Q: How can a small helical protein grip a site that mixes greasy side chains with positively charged arginines? The target is a glucosaminidase domain-containing protein from Pygmaiobacter massiliensis.

Target: MNRYLDIPVQTVMVANGAEELVGKNPNSEPTPKVQAFVMSFAPTAQWVSRQCYGLPQKFILAHWGAESGWGSTAASQRAQNWASICVPGGKTEQFRVYAGRREFAESYARLLKQGSAYAELRKYLASTELPQTDRCIEIIARSGYSASSSGSYEKLLRDCVASIEKRAGDIFKE

Starting binder: MSEDVVLAYFLRVFERLAERQEREGRAGSPQGRITQRLIEAARDGDLDAFMDIQDELGDDTFAELFEVAQEAR

Predicted complex (target, then binder):
């Protein structure tokens, strides 16, 4: 009876994506959820930052938080995919499935280095020794990945950064 | 710039937990042994090793260990 195409992640993300474009606020998630996500993924984000020209950890964590609902989406739980990374050439919103956070992180870093959606971000990172989270947000929101909703995506990412700083910021302090 | 901050943070947290485990005679327990592995990876600045331990534990177990470590402060 469980005869289904292996695309349940796609279905979930389509519905969530529409709600995100209508101004859904990720700050509605309770503090323990956000804190647990940030603590669990901070080392992974640090690893990606090292692979990706110093892309700020807060940006990376906010991006993963925004795309996965801080790990609450079915996509993140079933596919081990916290960034909505799609199968190349696949039909709309068919997400890649990973064995775990290391394989996910390697894929995310590769996409950052080679993907067209990140081309302008790469130029910015190459132009500075001190990348700023706010600048990275502005650039990725305008990169054509969500052109029709770049302002809403920018706000979503800024709200996620604010949530990290308010609820889990201690990990970034000496 | 922030690369050492995360592991330094976890090192401090888990060192406090290890001290509590020693006082309570639990350093040799399963929790004690995993705490020492995390400390060693963090001291070495070895993100790959730290991440491997996290994958071995899984998110729920790592979060539980962190909560216990927070009580040791």
């Amino acid at each position: 009876m469980n005869r289904y195409l292996d695309i349940p992640v796609q279905t979930v993300m389509v519905a969530n994506g529409a709600e995100e474009l209508v101004g859904k606020n990720p700050n509605s998630e309770p503090t323990p959820k956000v804190q647990a996500f940030v603590m669990s993924f901070a080392p992974t984000a640090q690893w990606v930052s090292r692979q990706c020209y110093g892309l700020p950890q807060k940006f990376i964590l906010a991006h993963w938080g925004a795309e996965s609902g801080w790990g609450s989406t079915a996509a993140s739980q079933r596919a081990q995919n916290w960034a909505s990374i799609c199968v190349p050439g696949g039909k709309t919103e068919q997400f890649r499935v990973y064995a775990g956070r290391r394989e996910f992180a390697e894929s995310y870093a590769r996409l950052l280095k080679q993907g067209s959606a990140y081309a302008e971000l790469r130029k910015y990172l190459a132009s500075t020794e001190l990348p700023q989270t706010d600048r990275c947000i502005e650039i990725i929101a305008r990169s054509g990945y969500s052109a029709s909703s770049s302002g809403s995506y920018e706000k979503l990412l800024r709200d996620c950064v604010a949530s990290i700083e308010k609820r889990a910021g201690d990990i970034f302090k000496e | 710039m922030s690369e050492d901050v995360v592991l330094a943070y976890f090192l401090r947290v888990f060192e406090r937990l290890a001290e509590r485990q020693e006082r309570e005679g639990r350093a040799g327990s399963p929790q004690g042994r995993i705490t020492q592995r995390l400390i060693e990876a963090a001291r070495d600045g070895d993100l790959d090793a730290f991440m491997d331990i996290q994958d071995e534990l899984g998110d729920d177990t790592f979060a539980e260990l962190f909560e216990v470590a927070q009580e040791a402060r």

A: It must cover the nonpolar surface while accommodating the charges. Initially, binder helix 1 lies against the target's Pro43, Ile171 and Phe172, helix 3 against its Trp47, Arg101 and Arg102, and helix 4 against its Met39 and Ser40. All structures and binding effects here, however plausible, are computed rather than measured.

Q: In the first trial, would one expect the binder with R12Q and M51A to bind less well?

A: Yes, far weaker binding is expected, with no reliable pose. Binder Arg12 only grazes the target, whereas Met51, in helix 3, rests on the target's Thr44 and Trp47. Alanine probably leaves a gap, though neither change is isolated.

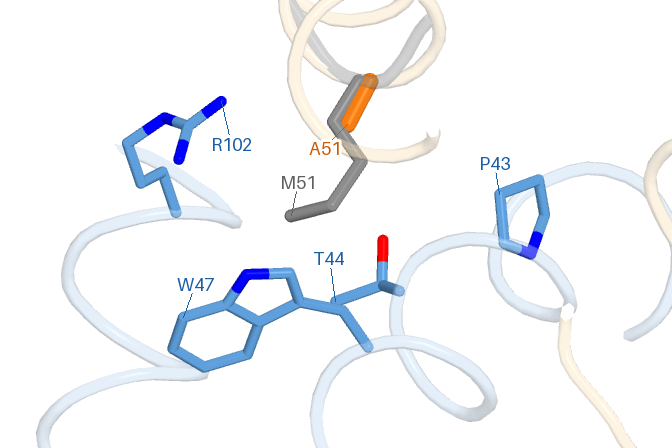
M51A overlaid on the parent's pose near Thr44 and Trp47, with the old side chain gray, the new one orange and target residues blue. Only one of the repeated predictions is pictured each time, with dashes for its possible hydrogen bonds; a bond that most other predictions lack is treated as absent in the text.

Q: With V5Q, M51V and Q54R, is binding tightened or loosened?

A: Greatly loosened, the prediction suggests, and no convincing complex forms. The changes disturb binder Val5 against target Phe172, the packing at position 51, and binder Gln54's hydrogen bond to the backbone of target Ser40. Any could be responsible.

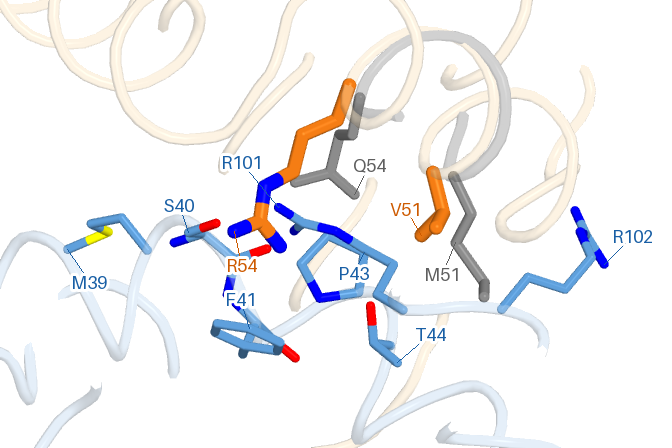
Q54R and M51V overlaid on the parent's pose near target Ser40, Thr44 and Arg101.

Q: Do S2D, F10A and F66I hurt?

A: No, predicted binding is essentially unchanged, and the parent stays. Position 2 contributes little either way. Alanine loses binder Phe10's contacts with target Met39, Pro43 and Ile171. However, binder Val13 and Gln70 now meet that methionine, and Ile66 adds target Ala36, perhaps compensating.

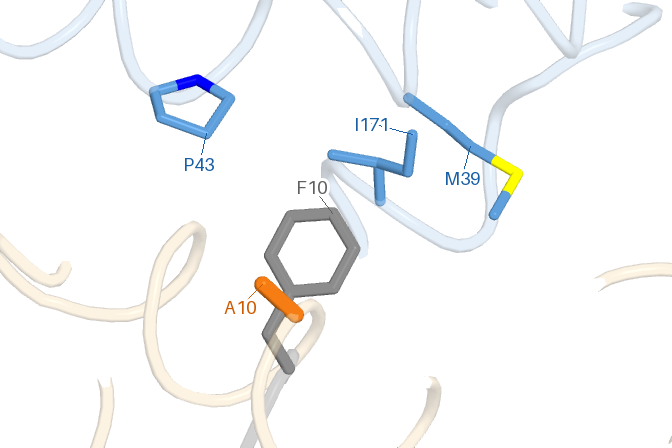
F10A beside target Met39, Pro43 and Ile171.

Q: Assume V6I, F50L and M51I are introduced. Is binding predicted to drop?

A: No, it is predicted to rise, and this becomes the parent. Binder Ile51 keeps target Thr44 and Trp47 and also reaches Arg101 and Arg102. Binder Leu50 touches target Pro43 as phenylalanine did, while position 6 moves from target Ala42, Pro43 and Gln46 to Gln57 and Phe172. Better nonpolar fit may outweigh the salt bridges lost by binder Asp4 and Asp55.

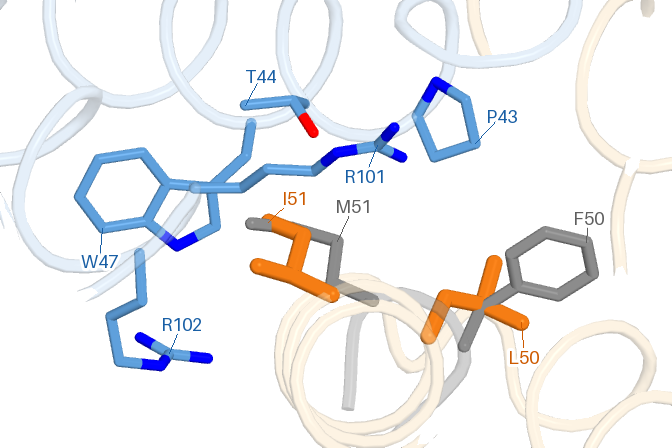
M51I and F50L beside target Pro43, Thr44, Trp47, Arg101 and Arg102.

Q: Is binding lost with I6L?

A: No, a large gain is predicted, and the change is kept. Binder Leu6 retains target Phe172, leaves Gln57 and settles against Ala42 and Gln46. Binder Tyr9 and Phe10 also gather on that phenylalanine. Leucine branches farther from the backbone than isoleucine, which seemingly suits this cluster.

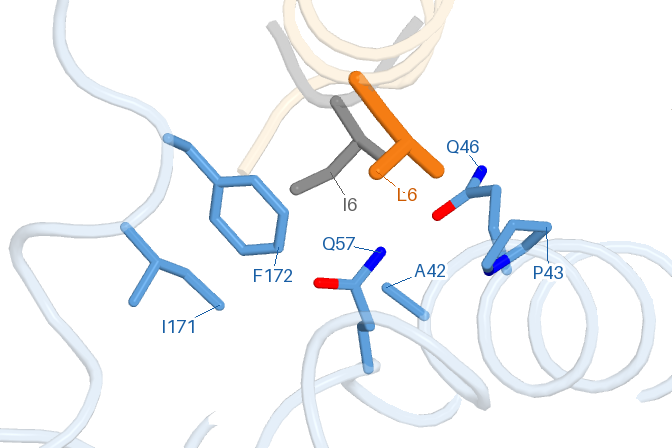
I6L among target Ala42, Gln46, Gln57 and Phe172.

Q: Would the R12M, R73Y variant be a stronger or weaker candidate?

A: Much weaker, by prediction. Methionine cannot keep binder Arg12's salt bridge to target Glu174, while position 73 has no lasting contact either way. The pose shifts and the cluster on target Phe172 dissolves, so the bridge may help hold helix 1.

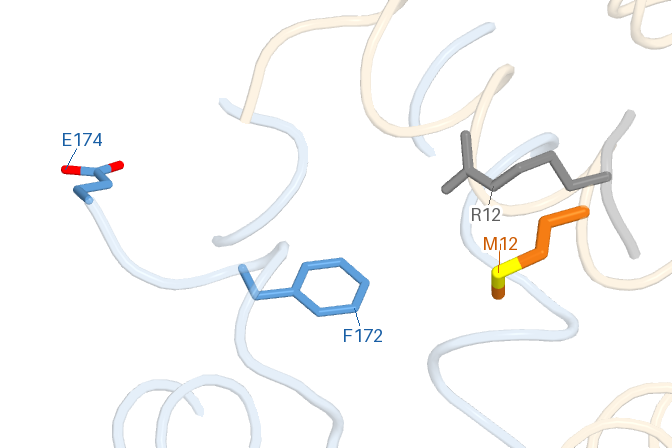
R12M near target Phe172 and Glu174.

Q: Would one anticipate poorer binding with R16K, L47Y and I51D?

A: Yes, far poorer, without a dependable pose. Binder Arg16 has no steady partner, but Leu47 and Ile51 both cover target Trp47. Tyrosine may crowd that patch, and aspartate would bury a charge there.

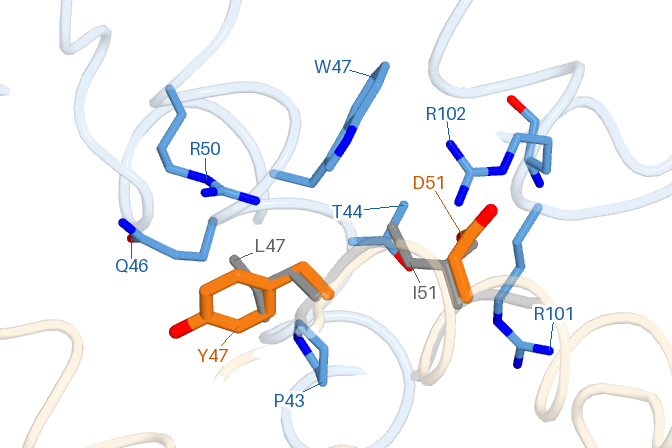
I51D and L47Y overlaid on the parent's pose near target Pro43, Trp47 and Arg102.

Q: Do F10Y and Q54R tighten or loosen binding?

A: They loosen it sharply in the model, and the binder docks differently. Its Tyr10 abandons target Met39, Pro43 and Phe172 for Leu5 and Ile7. Its Arg54 loses the bond to target Ser40 and sits near the like-charged Arg102.

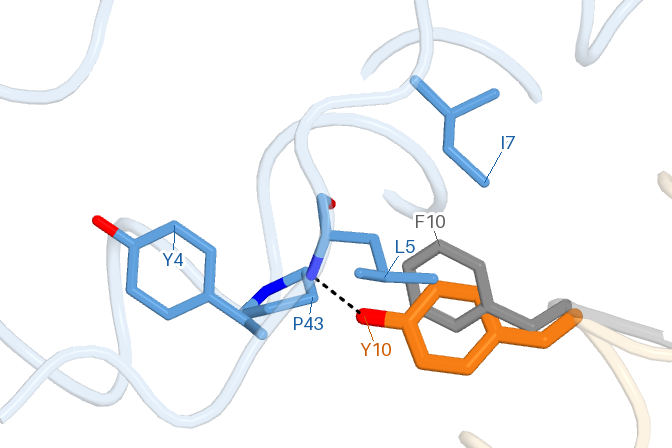
F10Y near target Tyr4, Leu5 and Ile7, with the old binder overlaid on the new pose.

Q: Does Q54R alone hurt?

A: Yes, it is predicted to hurt badly, leaving no trustworthy pose. Binder Gln54 offers a neutral amide to the backbone of target Ser40. Arginine is longer and positive, probably a poor fit beside the target's own arginines.

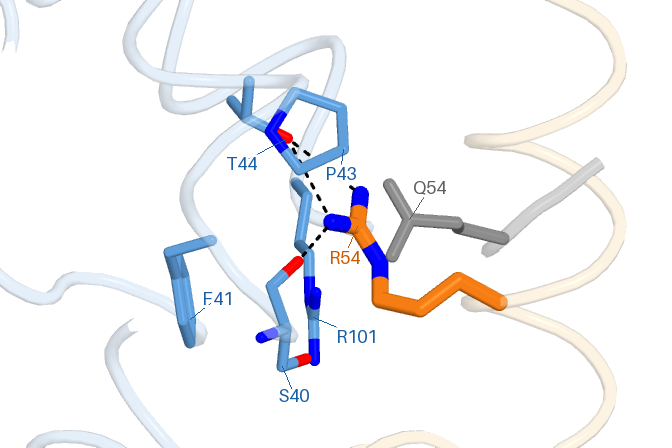
Q54R near target Ser40, Thr44 and Arg101.

Q: Suppose D48E and D59E go in. Does predicted binding drop?

A: No, it rises, and both enter the parent. Binder Glu48 keeps aspartate's hydrogen bond to target Trp47 and salt bridge to Arg102. It gives up a backbone hydrogen bond, but its longer chain now lies against the tryptophan. That is the likelier cause, since position 59 has no stable contact before or after.

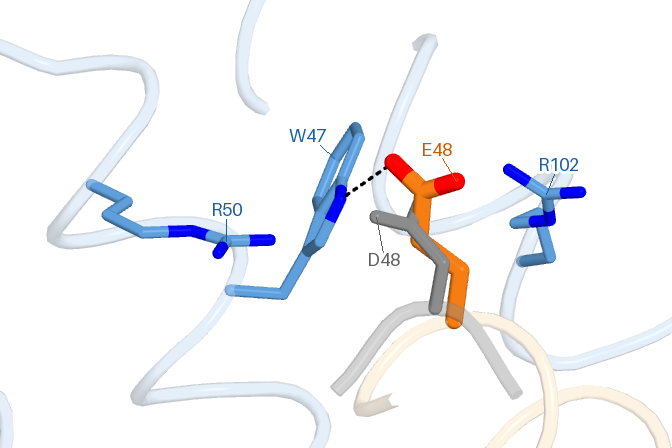
D48E beside target Trp47, Arg50 and Arg102.

Q: Is binding lost with F62L?

A: Yes, predicted binding declines. Binder Phe62, in helix 4, leans on target Ser40, which leucine apparently cannot reach. Binder Leu65 also slips off target Met39.

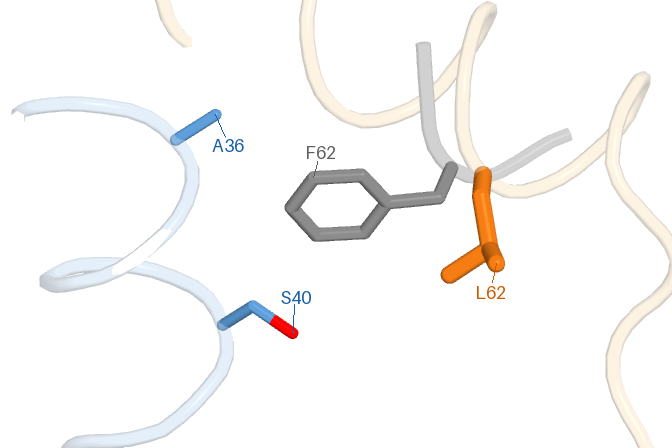
F62L near target Ala36 and Ser40.

Q: Do R33Q, Q54R and D60E make a stronger or weaker candidate?

A: A far weaker one is predicted, with no settled pose. Binder Arg33 and Asp60 have no steady target partners, so replacing Gln54, which bonds to target Ser40, is the likely cause.

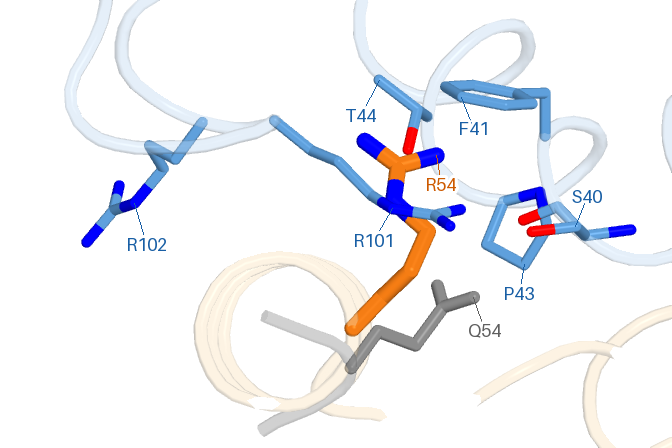
Q54R overlaid on the parent's pose near target Ser40, Arg101 and Arg102.

Q: Would one expect Q54R with L65F to bind less well?

A: Yes, much less well, and the placement is uncertain. Binder Leu65 normally touches target Met39, but the arginine is damaging enough alone to mask any effect of the larger ring.

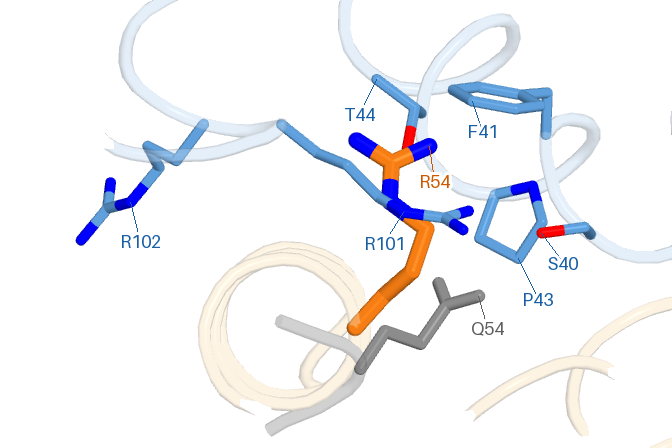
Q54R overlaid on the parent's pose beside target Ser40, Phe41 and Arg101.

Q: With F10Y, P30D and Q54R, is binding tighter or looser?

A: Far looser in the prediction, with no credible pose. Binder Pro30, in helix 2, makes no steady target contact. Losing Gln54 could explain the result, so this says little about tyrosine in Phe10's nonpolar niche.

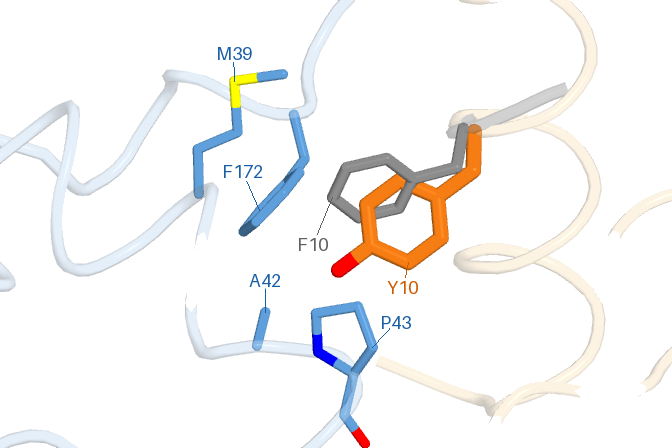
F10Y overlaid on the parent's pose near target Met39, Pro43 and Phe172.

Q: Does Q54R by itself hurt the current parent?

A: Yes, predicted binding again falls steeply, without a reliable pose. The binder's added glutamates evidently do not make up for replacing the amide at target Ser40.

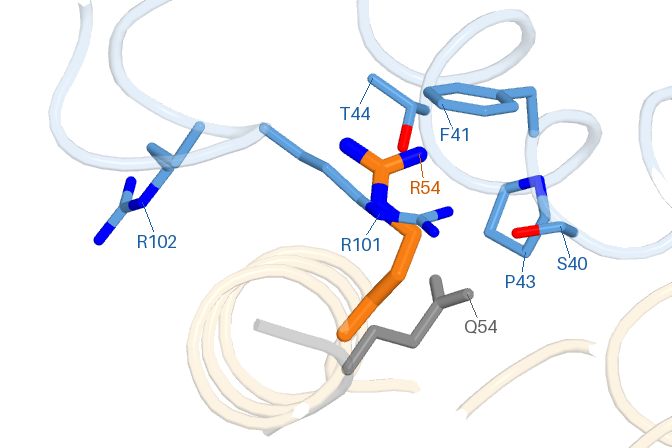
Q54R overlaid on the parent's pose among target Ser40, Thr44, Arg101 and Arg102.

Q: Assume F10Y and F66L. Is binding predicted to drop?

A: Yes, it is. Binder Tyr10 keeps target Pro43 and Phe172 but trades packing on Met39 for a hydrogen bond to its backbone. Binder Leu66 keeps target Met39 but loses Gln35 and Ala36. The thinner packing seems to outweigh the new bond.

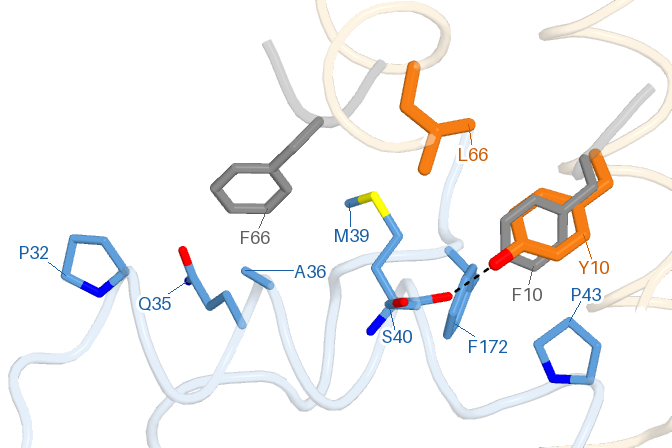
F10Y and F66L near target Gln35, Ala36, Met39, Pro43 and Phe172.

Q: Is binding lost with F62Y, F66M and Q70R?

A: Yes, a large decline is predicted. Binder Tyr62 adds hydrogen bonds to target Ser40 and Arg101, while Met66 loses target Gln35, which position 70 only brushes either way. Binder Leu65 leaves target Met39. These contacts hardly explain so large a fall.

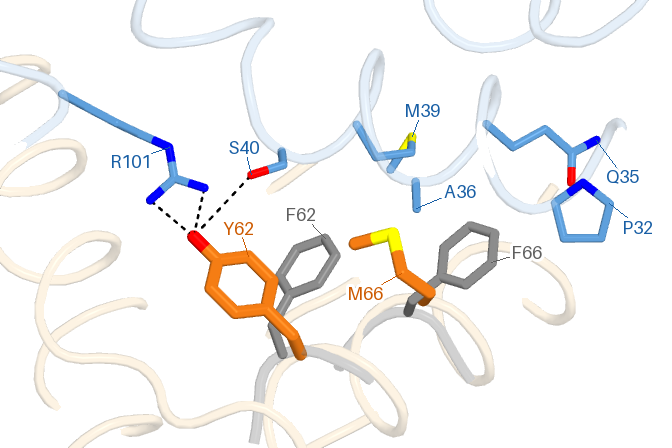
F66M and F62Y near target Gln35, Met39, Ser40 and Arg101.

Q: Which design is best overall?

A: The one carrying V6L, D48E, F50L, M51I and D59E, predicted to bind far better than the start, with a confidently modelled interface.

Final binder: MSEDVLLAYFLRVFERLAERQEREGRAGSPQGRITQRLIEAARDGDLEALIDIQDELGEDTFAELFEVAQEAR

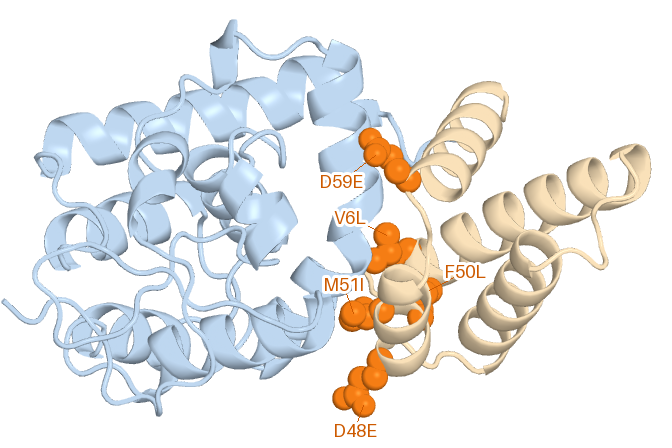
The final complex, with the target pale blue, the binder pale orange and side chains that differ from the start as orange spheres.

Q: What does this target want from a binder?

A: The predictions favor nonpolar packing edged with matched charges. In helix 1, that means Leu6, with Tyr9 and Phe10, around target Phe172, and Arg12 facing target Glu174. In helix 3, Leu47, Leu50 and Ile51 cover the target's Pro43 and Trp47 patch, while Glu48, Asp52 and Asp55 pair with its Arg101 and Arg102. Neutral Gln54 bonds to the backbone of target Ser40. In helix 4, Phe62 covers that serine, and Leu65 and Phe66 cover target Met39.

Above all, the predictions argue against arginine at binder position 54, and also against leucine at 62. Small or charged residues at 51 and tyrosine at 10 look unpromising too, though they appear only alongside other changes.